The target is a carboxypeptidase regulatory-like domain-containing protein from Planctomycetales.

Target sequence: MSDALKATFRALPLLACMLGAAGCDSGPETAPVSGTVTFRGQPLRFGTVMFQHESGGQPAIGAIQSDGSFQLTTPGLGDGVRVGPQLVRITCFEGNDPNNSQSLGSGEPVLGRTLIPMKYSSFGGSGLTAEVKSGGEPQSFEFDLAP

Starting minibinder sequence: SMAERKAEFKEELKKVVSGEDAAKFKDMADKFFENGGRMPAKEYMEMLDFALKKFGDNAEFHALFDKFFTAQ

In silico complex, binder last:
Amino acid sequence: MSDALKATFRALPLLACMLGAAGCDSGPETAPVSGTVTFRGQPLRFGTVMFQHESGGQPAIGAIQSDGSFQLTTPGLGDGVRVGPQLVRITCFEGNDPNNSQSLGSGEPVLGRTLIPMKYSSFGGSGLTAEVKSGGEPQSFEFDLAP
Amino acid sequence: SMAERKAEFKEELKKVVSGEDAAKFKDMADKFFENGGRMPAKEYMEMLDFALKKFGDNAEFHALFDKFFTAQ
Repeated sequence: MSDALKATFRALPLLACMLGAAGCDSGPETAPVSGTVTFRGQPLRFGTVMFQHESGGQPAIGAIQSDGSFQLTTPGLGDGVRVGPQLVRITCFEGNDPNNSQSLGSGEPVLGRTLIPMKYSSFGGSGLTAEVKSGGEPQSFEFDLAP
Repeated sequence: SMAERKAEFKEELKKVVSGEDAAKFKDMADKFFENGGRMPAKEYMEMLDFALKKFGDNAEFHALFDKFFTAQ
């Protein structure tokens, strides 16, 4: 009997050192997130929305479009927002309007006054939150800012 | 005039906050008043983040900031 048929056994046993390491490097679960922002009953026509997961980490960010809508991405995680409870920050400045932007003579962008109350620029102080549900379904949030 | 606004801002600021953090915020804000109520975006965001970090729980500071830096 030839040795060829017995060669299949001497393959090294695959070592089960490949236990699930505590950290999956695929990152946390995310979901697509969009929404709208209004101020004084009107769409906020430019500005920036940020979501920060309560545990910290990279915020999700999106630019506010001329109809008040936004879509978020999370740098390093791609499109969407990390699942879980979020603190929300919204900024809107004079000079940030794409139809009336301002710059220094060097081309460096400048900003003027904020167009919404300062508190909305604070993740912890804005009073704005969102719960991003697991399961990967698109979610939409509406923020109506008080004067 | 911005010179009058800057003087008013400095007077009102010292009634609300004090110490090294207040002095730093005042220095960060100089460009806003010196440039006609505008400043470079990077420095503005640094000033705003600093102010929220140091004075974010101070209601009198929020009112002061909104008076001088928020469109009414």

All structures and changes in binding described here came from computation, not from measurement.

The first variant was L48D+A71K. Binder L48, in helix 3, lay against target F93, M118 and S121, while A71 touched target R113 and paired its backbone with T114. The variant was predicted to impair binding severely, and the starting design remained the parent. No reliable complex emerged. Burying a carboxylate among nonpolar side chains is costly, as is placing lysine beside arginine, so either substitution could have been responsible.

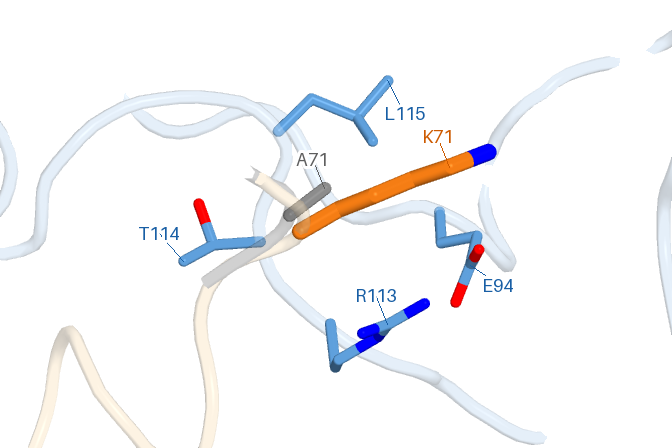
A71K near target E94, R113, T114 and L115, with the old side chain gray, the new one orange and target residues blue. Only one of the repeated predictions is pictured each time, with dashes for its possible hydrogen bonds; the description keeps to bonds found in a majority of the models.

In F32H+P40I+F69S, binder F32 had grazed target G112 and R113, P40 had rested on E108, and F69 had shared a backbone hydrogen bond with T114. This was expected to be a much weaker binder and was discarded. Its placement on the target was uncertain. Losing two phenylalanines and a rigid proline may have unsettled the binder's own shape.

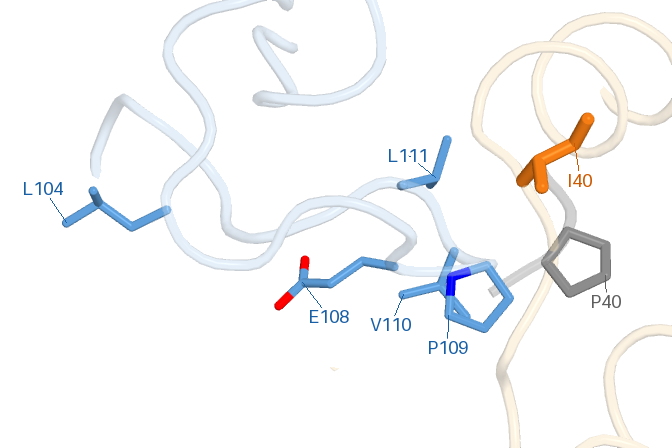
P40I beside target L104 and E108 through L111.

M39L+A71V changed two loop residues. Binder M39 made a backbone hydrogen bond with target L111, and A71 sat against target R113 and T114. The pair was predicted to improve binding and became the parent. L39 kept its backbone bond, while V71 kept alanine's contacts and also reached target E94 and L115, suggesting that a slightly larger nonpolar group filled spare room. Elsewhere, binder R38 gained a salt bridge to target E94, and binder T70 lost its hydrogen bond to target T114.

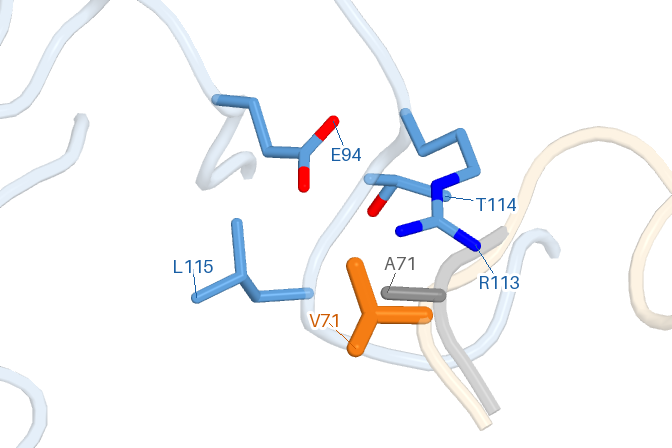
A71V among target E94, R113, T114 and L115.

Next came L52N+F65Y. Binder L52 had lain across target M118, S121 and S122, and F65, in helix 4, against M118. The result was expected to be a stronger binder, and both substitutions were carried forward. N52 hydrogen-bonded to the side chain and backbone of target S121, and Y65 stayed on M118, although binder R38 lost its salt bridge. An amide plausibly suited the serines better than leucine did, but tyrosine may also have contributed.

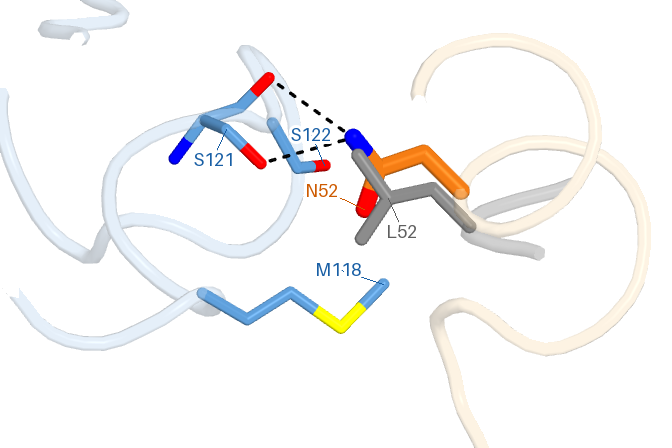
L52N next to target M118, S121 and S122.

K42F+Y65W replaced a binder lysine whose backbone bonded to target E108 and the tyrosine on target M118. It was predicted to impair binding and was not kept. Both contacts survived, so they did not explain the decline. Tryptophan may have been too bulky, or phenylalanine a poor replacement for a lysine near an acidic residue.

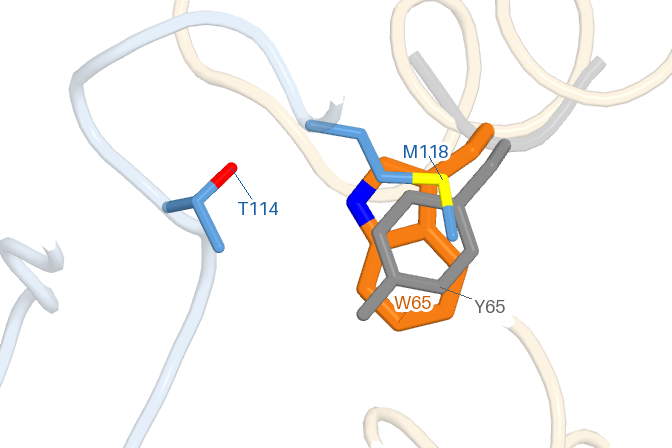
Y65W with target T114 and M118.

A41Y+L48W enlarged binder A41, which nestled against target P109 and L111, and L48, which contacted target F93, M118 and S121. A large loss of binding was predicted, leaving the parent unchanged. Y41 retained alanine's contacts, and W48 additionally reached target T91 and T114. However, binder D49 lost its salt bridge to target R89, and binder N52 lost its bond to the target S121 backbone. The added bulk probably pushed helix 3 out of position.

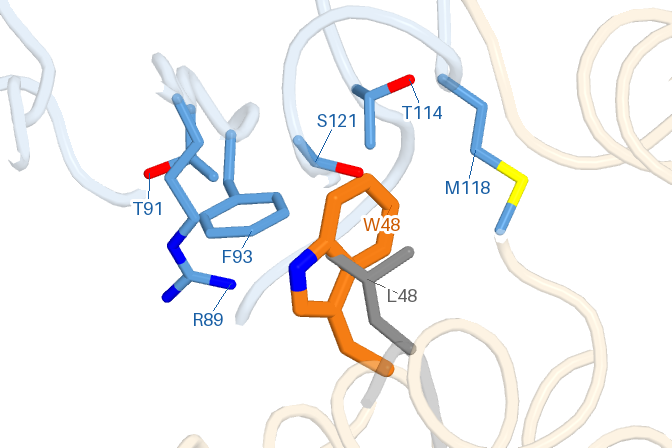
L48W among target R89, T91, F93, T114, M118 and S121.

In E43K+Y65G, binder E43 had no lasting target contact, whereas Y65 covered target M118. The variant was expected to be a weaker binder and was dropped. K43 likewise made no steady contact. G65 hardly reached target M118, and binder F61 and H62 lost their hold on it too. Glycine, which has no side chain and destabilizes helices, may have loosened this whole cluster.

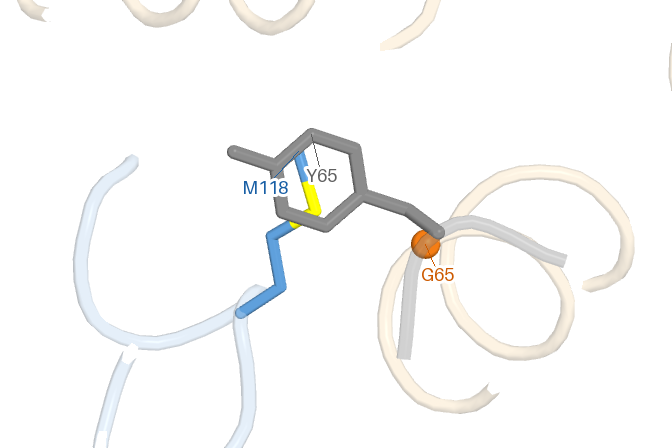
Y65G beside target M118.

K42Y+F61Y+D66N altered binder K42, with its backbone bond to target E108; F61, which touched target M118; and D66, which rested on target P117 and bonded to the M118 backbone. Together these were predicted to impair binding, so the parent stood. The new residues kept those interactions except the P117 contact, but binder L48 left target M118 and binder N52 left target S122. The extra hydroxyl at position 61 might have crowded the methionine's surroundings, though its effect was not isolated.

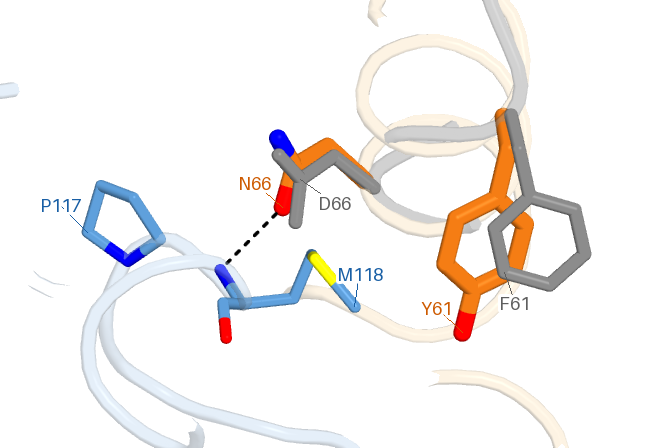
D66N and F61Y near target P117 and M118.

The next variant was R38K+Y44P+H62K. Binder R38 had touched target V110 and L111. Y44 had covered target F93, L111 and G112 and hydrogen-bonded to the G112 backbone, and H62 had met target M118 and K119. This combination was predicted to improve binding and became the new parent. K38 added target P109, P44 retained F93 and G112, and K62 retained M118. The binder loop shifted: L39 now paired with target V110 instead of L111, and A41 lost its backbone bonds. Proline is often tolerated near the start of a helix, and here it may have helped the preceding loop settle differently, although credit could not be assigned to one substitution.

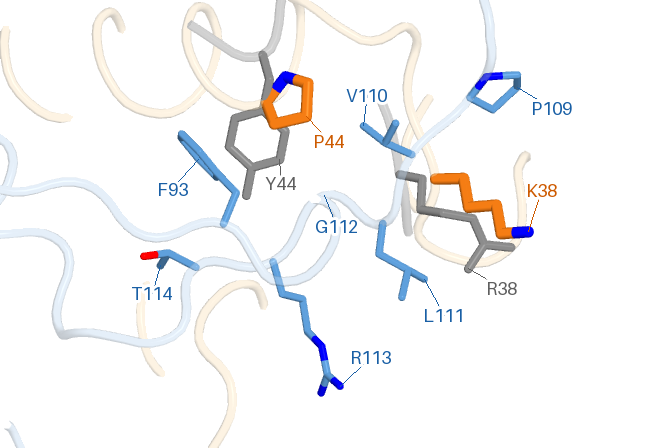
Y44P and R38K along target F93 and P109 through T114.

N35S+A41H+F69Y involved binder N35, which brushed target P109; A41, now only skimming target E108 and V110; and F69, backbone-paired with target T114. It was expected to be a weaker binder and was set aside. S35 had no steady contact, H41 bonded to target P109 and lay against it and L111, and Y69 added a hydrogen bond to T114. These gains did not account for the outcome, though histidine may have pulled the loop toward its earlier arrangement.

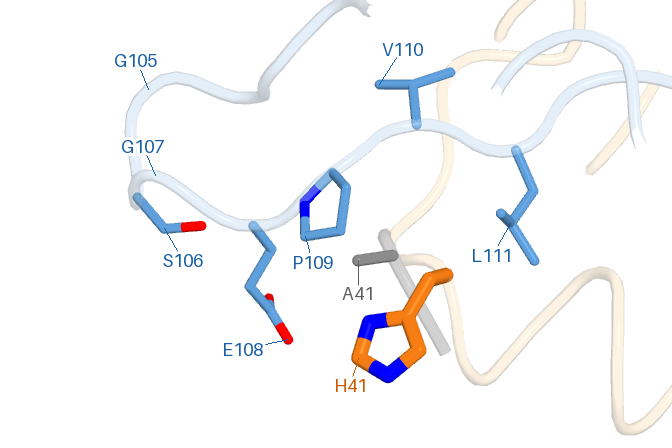
A41H beside the target loop from G105 to L111.

P40S+Q72W changed two peripheral residues: binder P40 lightly touched target E108 and P109, and the terminal Q72 grazed target R40. The prediction was impaired binding, and neither was retained. S40 stayed peripheral, while W72 spread over target F39, R40, I116, P117 and P147, and binder V71 lost target L115. The new surface may not have repaid a displaced tail or a more flexible loop.

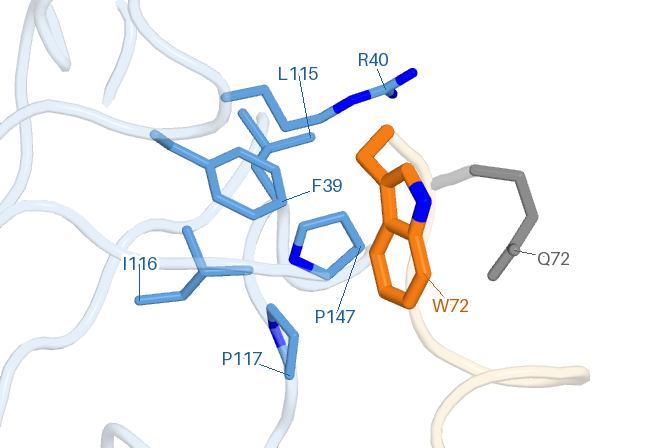
Q72W among target F39, R40, L115, I116, P117 and P147.

In P44A+D66F, binder P44 had contacted target F93 and G112, and D66 had engaged target P117 and the M118 backbone. Binding was predicted to be about unchanged, so the parent was kept. A44 lay against target F93 and L111, whereas F66 gave up aspartate's contacts and only skimmed target R40. Binder L39 and A41 regained backbone bonds to target L111 and P109. Neither proline nor aspartate seemed indispensable, though gains and losses may have cancelled.

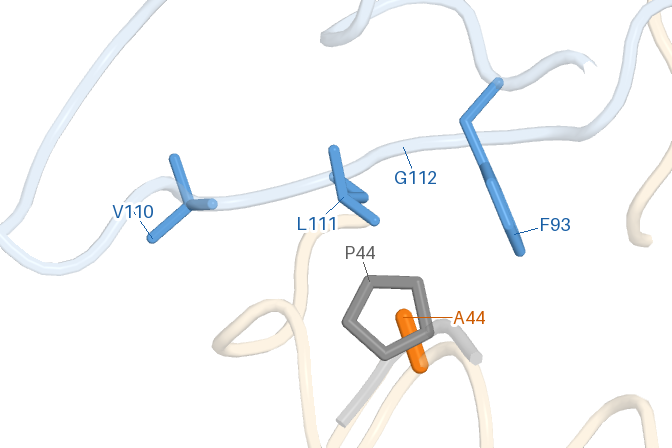
P44A with target F93, V110, L111 and G112.

G37Y+P40I+D49K replaced binder G37, backbone-paired with target G112; P40, at the fringe of target E108 and P109; and D49, salt-bridged to target R89. A weaker binder was expected, and the variant went no further. Y37 touched target R113 but lost the backbone bond, I40 reached target L104 and E108, and K49 found no steady partner. Reversing the charge opposite an arginine was a likely cost, as was losing glycine's freedom to adopt unusual backbone angles.

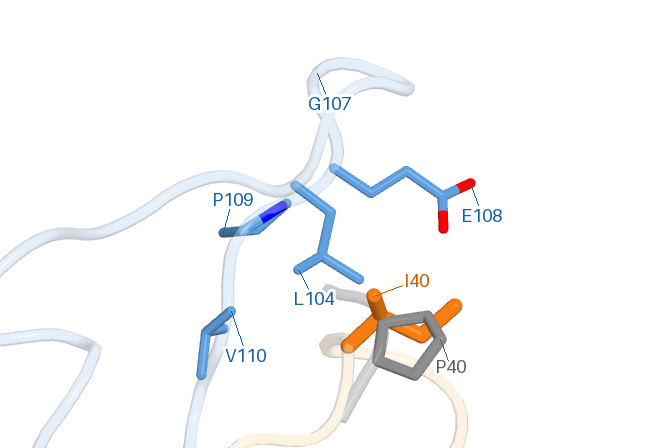
P40I near target L104 and G107 through V110.

Before L39F+A41H+T70Y, binder L39 paired with the target V110 backbone, A41 brushed target E108 and V110, and T70 rested on target T114 and I116. The substitutions were predicted to impair binding and were not adopted. F39 in the binder paired with target L111, and H41 with target P109. Y70 hydrogen-bonded to target R40 and contacted target F39 and L115 through P117, while binder F32 lost target G112. Again, histidine at 41 accompanied a rearranged loop, but the contacts offered no clear cause.

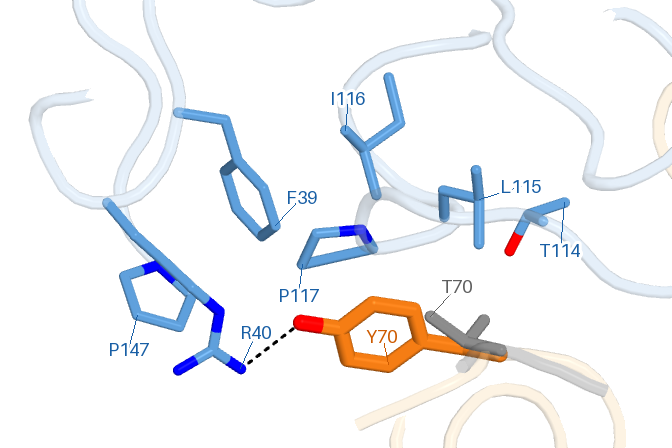
T70Y among target F39, R40, T114 through P117, and P147.

D49E+N52M+Q72K changed binder D49, the partner of target R89; N52, which in this parent bonded to the target M118 backbone and touched M118 and S122; and Q72, near target R40. This variant was expected to be a far weaker binder and was discarded. E49 preserved the salt bridge, and K72 still only grazed target R40. M52 lay against target M118, K119 and S122 without the hydrogen bond. That loss fitted a preference for a polar residue at 52, though it might not explain so large a decline.

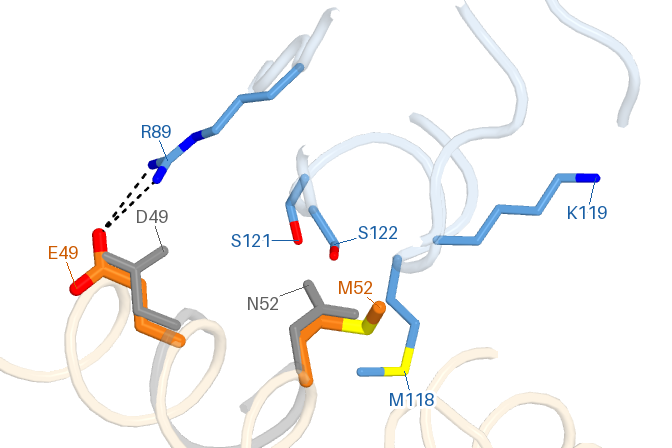
N52M and D49E facing target R89, M118, K119, S121 and S122.

L39V+M45R+Y65I altered binder L39, backbone-paired with target V110; M45, lying on target T91 and F93; and Y65, on target M118. Predicted binding was sharply impaired, and the parent stayed. No dependable binding arrangement was found. Arginine would have brought charge onto a largely nonpolar patch, and the branched valine and isoleucine may have fitted their sites poorly.

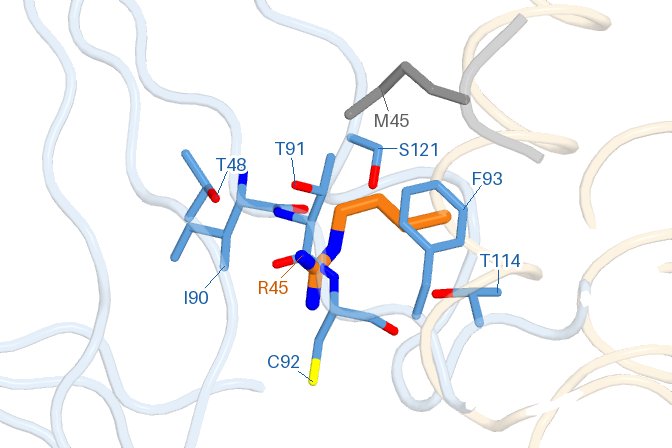
M45R, with the variant overlaid on the parent's pose, near target T91, C92, F93, T114 and S121.

P44F+M45D replaced neighboring binder residues that both touched target F93, with P44 also meeting target G112 and M45 meeting T91. It was predicted to impair binding greatly and was not kept. F44 contacted target F93, L111, G112 and T114, but D45 scarcely reached F93, and binder L48 lost target M118. Since tyrosine had earlier been accommodated at 44, the charge at 45 was the likelier problem.

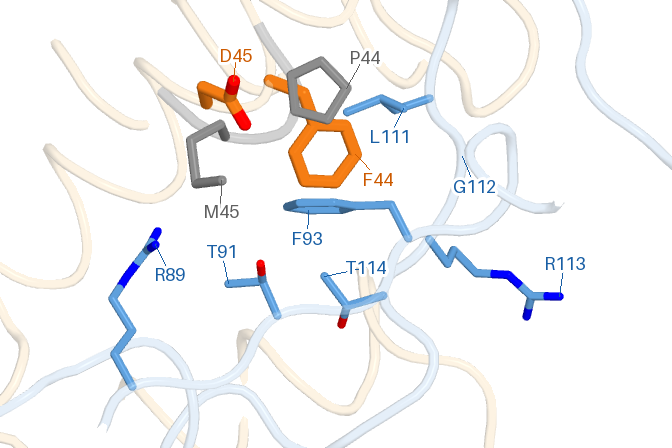
P44F and M45D near target R89, T91, F93 and L111 through T114.

The best design overall carried R38K+M39L+Y44P+L52N+H62K+F65Y+A71V. It was expected to be a much stronger binder than the starting design, and its interface was predicted with confidence.

Final sequence: SMAERKAEFKEELKKVVSGEDAAKFKDMADKFFENGGKLPAKEPMEMLDFANKKFGDNAEFKALYDKFFTVQ

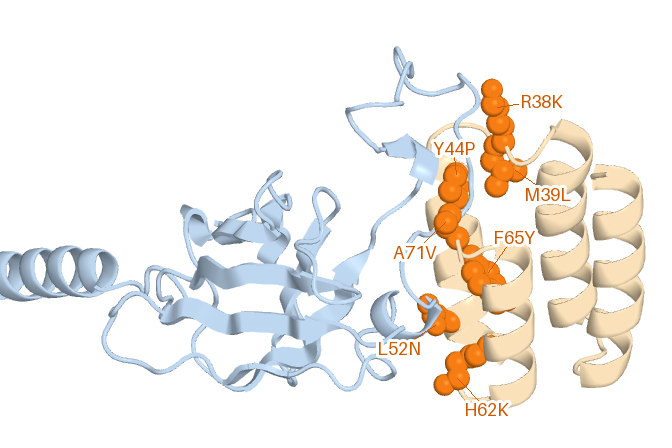
The final complex, with the target pale blue, the binder pale orange and side chains that differ from the start shown as orange spheres.

The predictions favored a nonpolar center around target F93 and M118, supplied by binder M45, L48, F61 and an aromatic residue of moderate size at 65, such as tyrosine. At its edges they favored aspartate at 49 opposite target R89, and asparagine at 52 to hydrogen-bond around target M118 and S121. Small residues served well at 44.

The target loop from P109 to L115 offered backbone partners for binder G37, L39, F69 and V71, with K38 lying along it and the compact, nonpolar V71 fitting beside target E94, R113 and L115.

Because substitutions came in groups, the warnings are tentative. The predictions disfavored charge at binder positions 45 and 48, lysine at 49, rings at 41 and 42, replacing P40, and tryptophan at 48 or 65. Large aromatics at 70 or 72 reached more of the target, yet those variants were predicted to be weaker binders, so preserving the fit of the center and the backbone pairing appeared to matter more than enlarging the interface.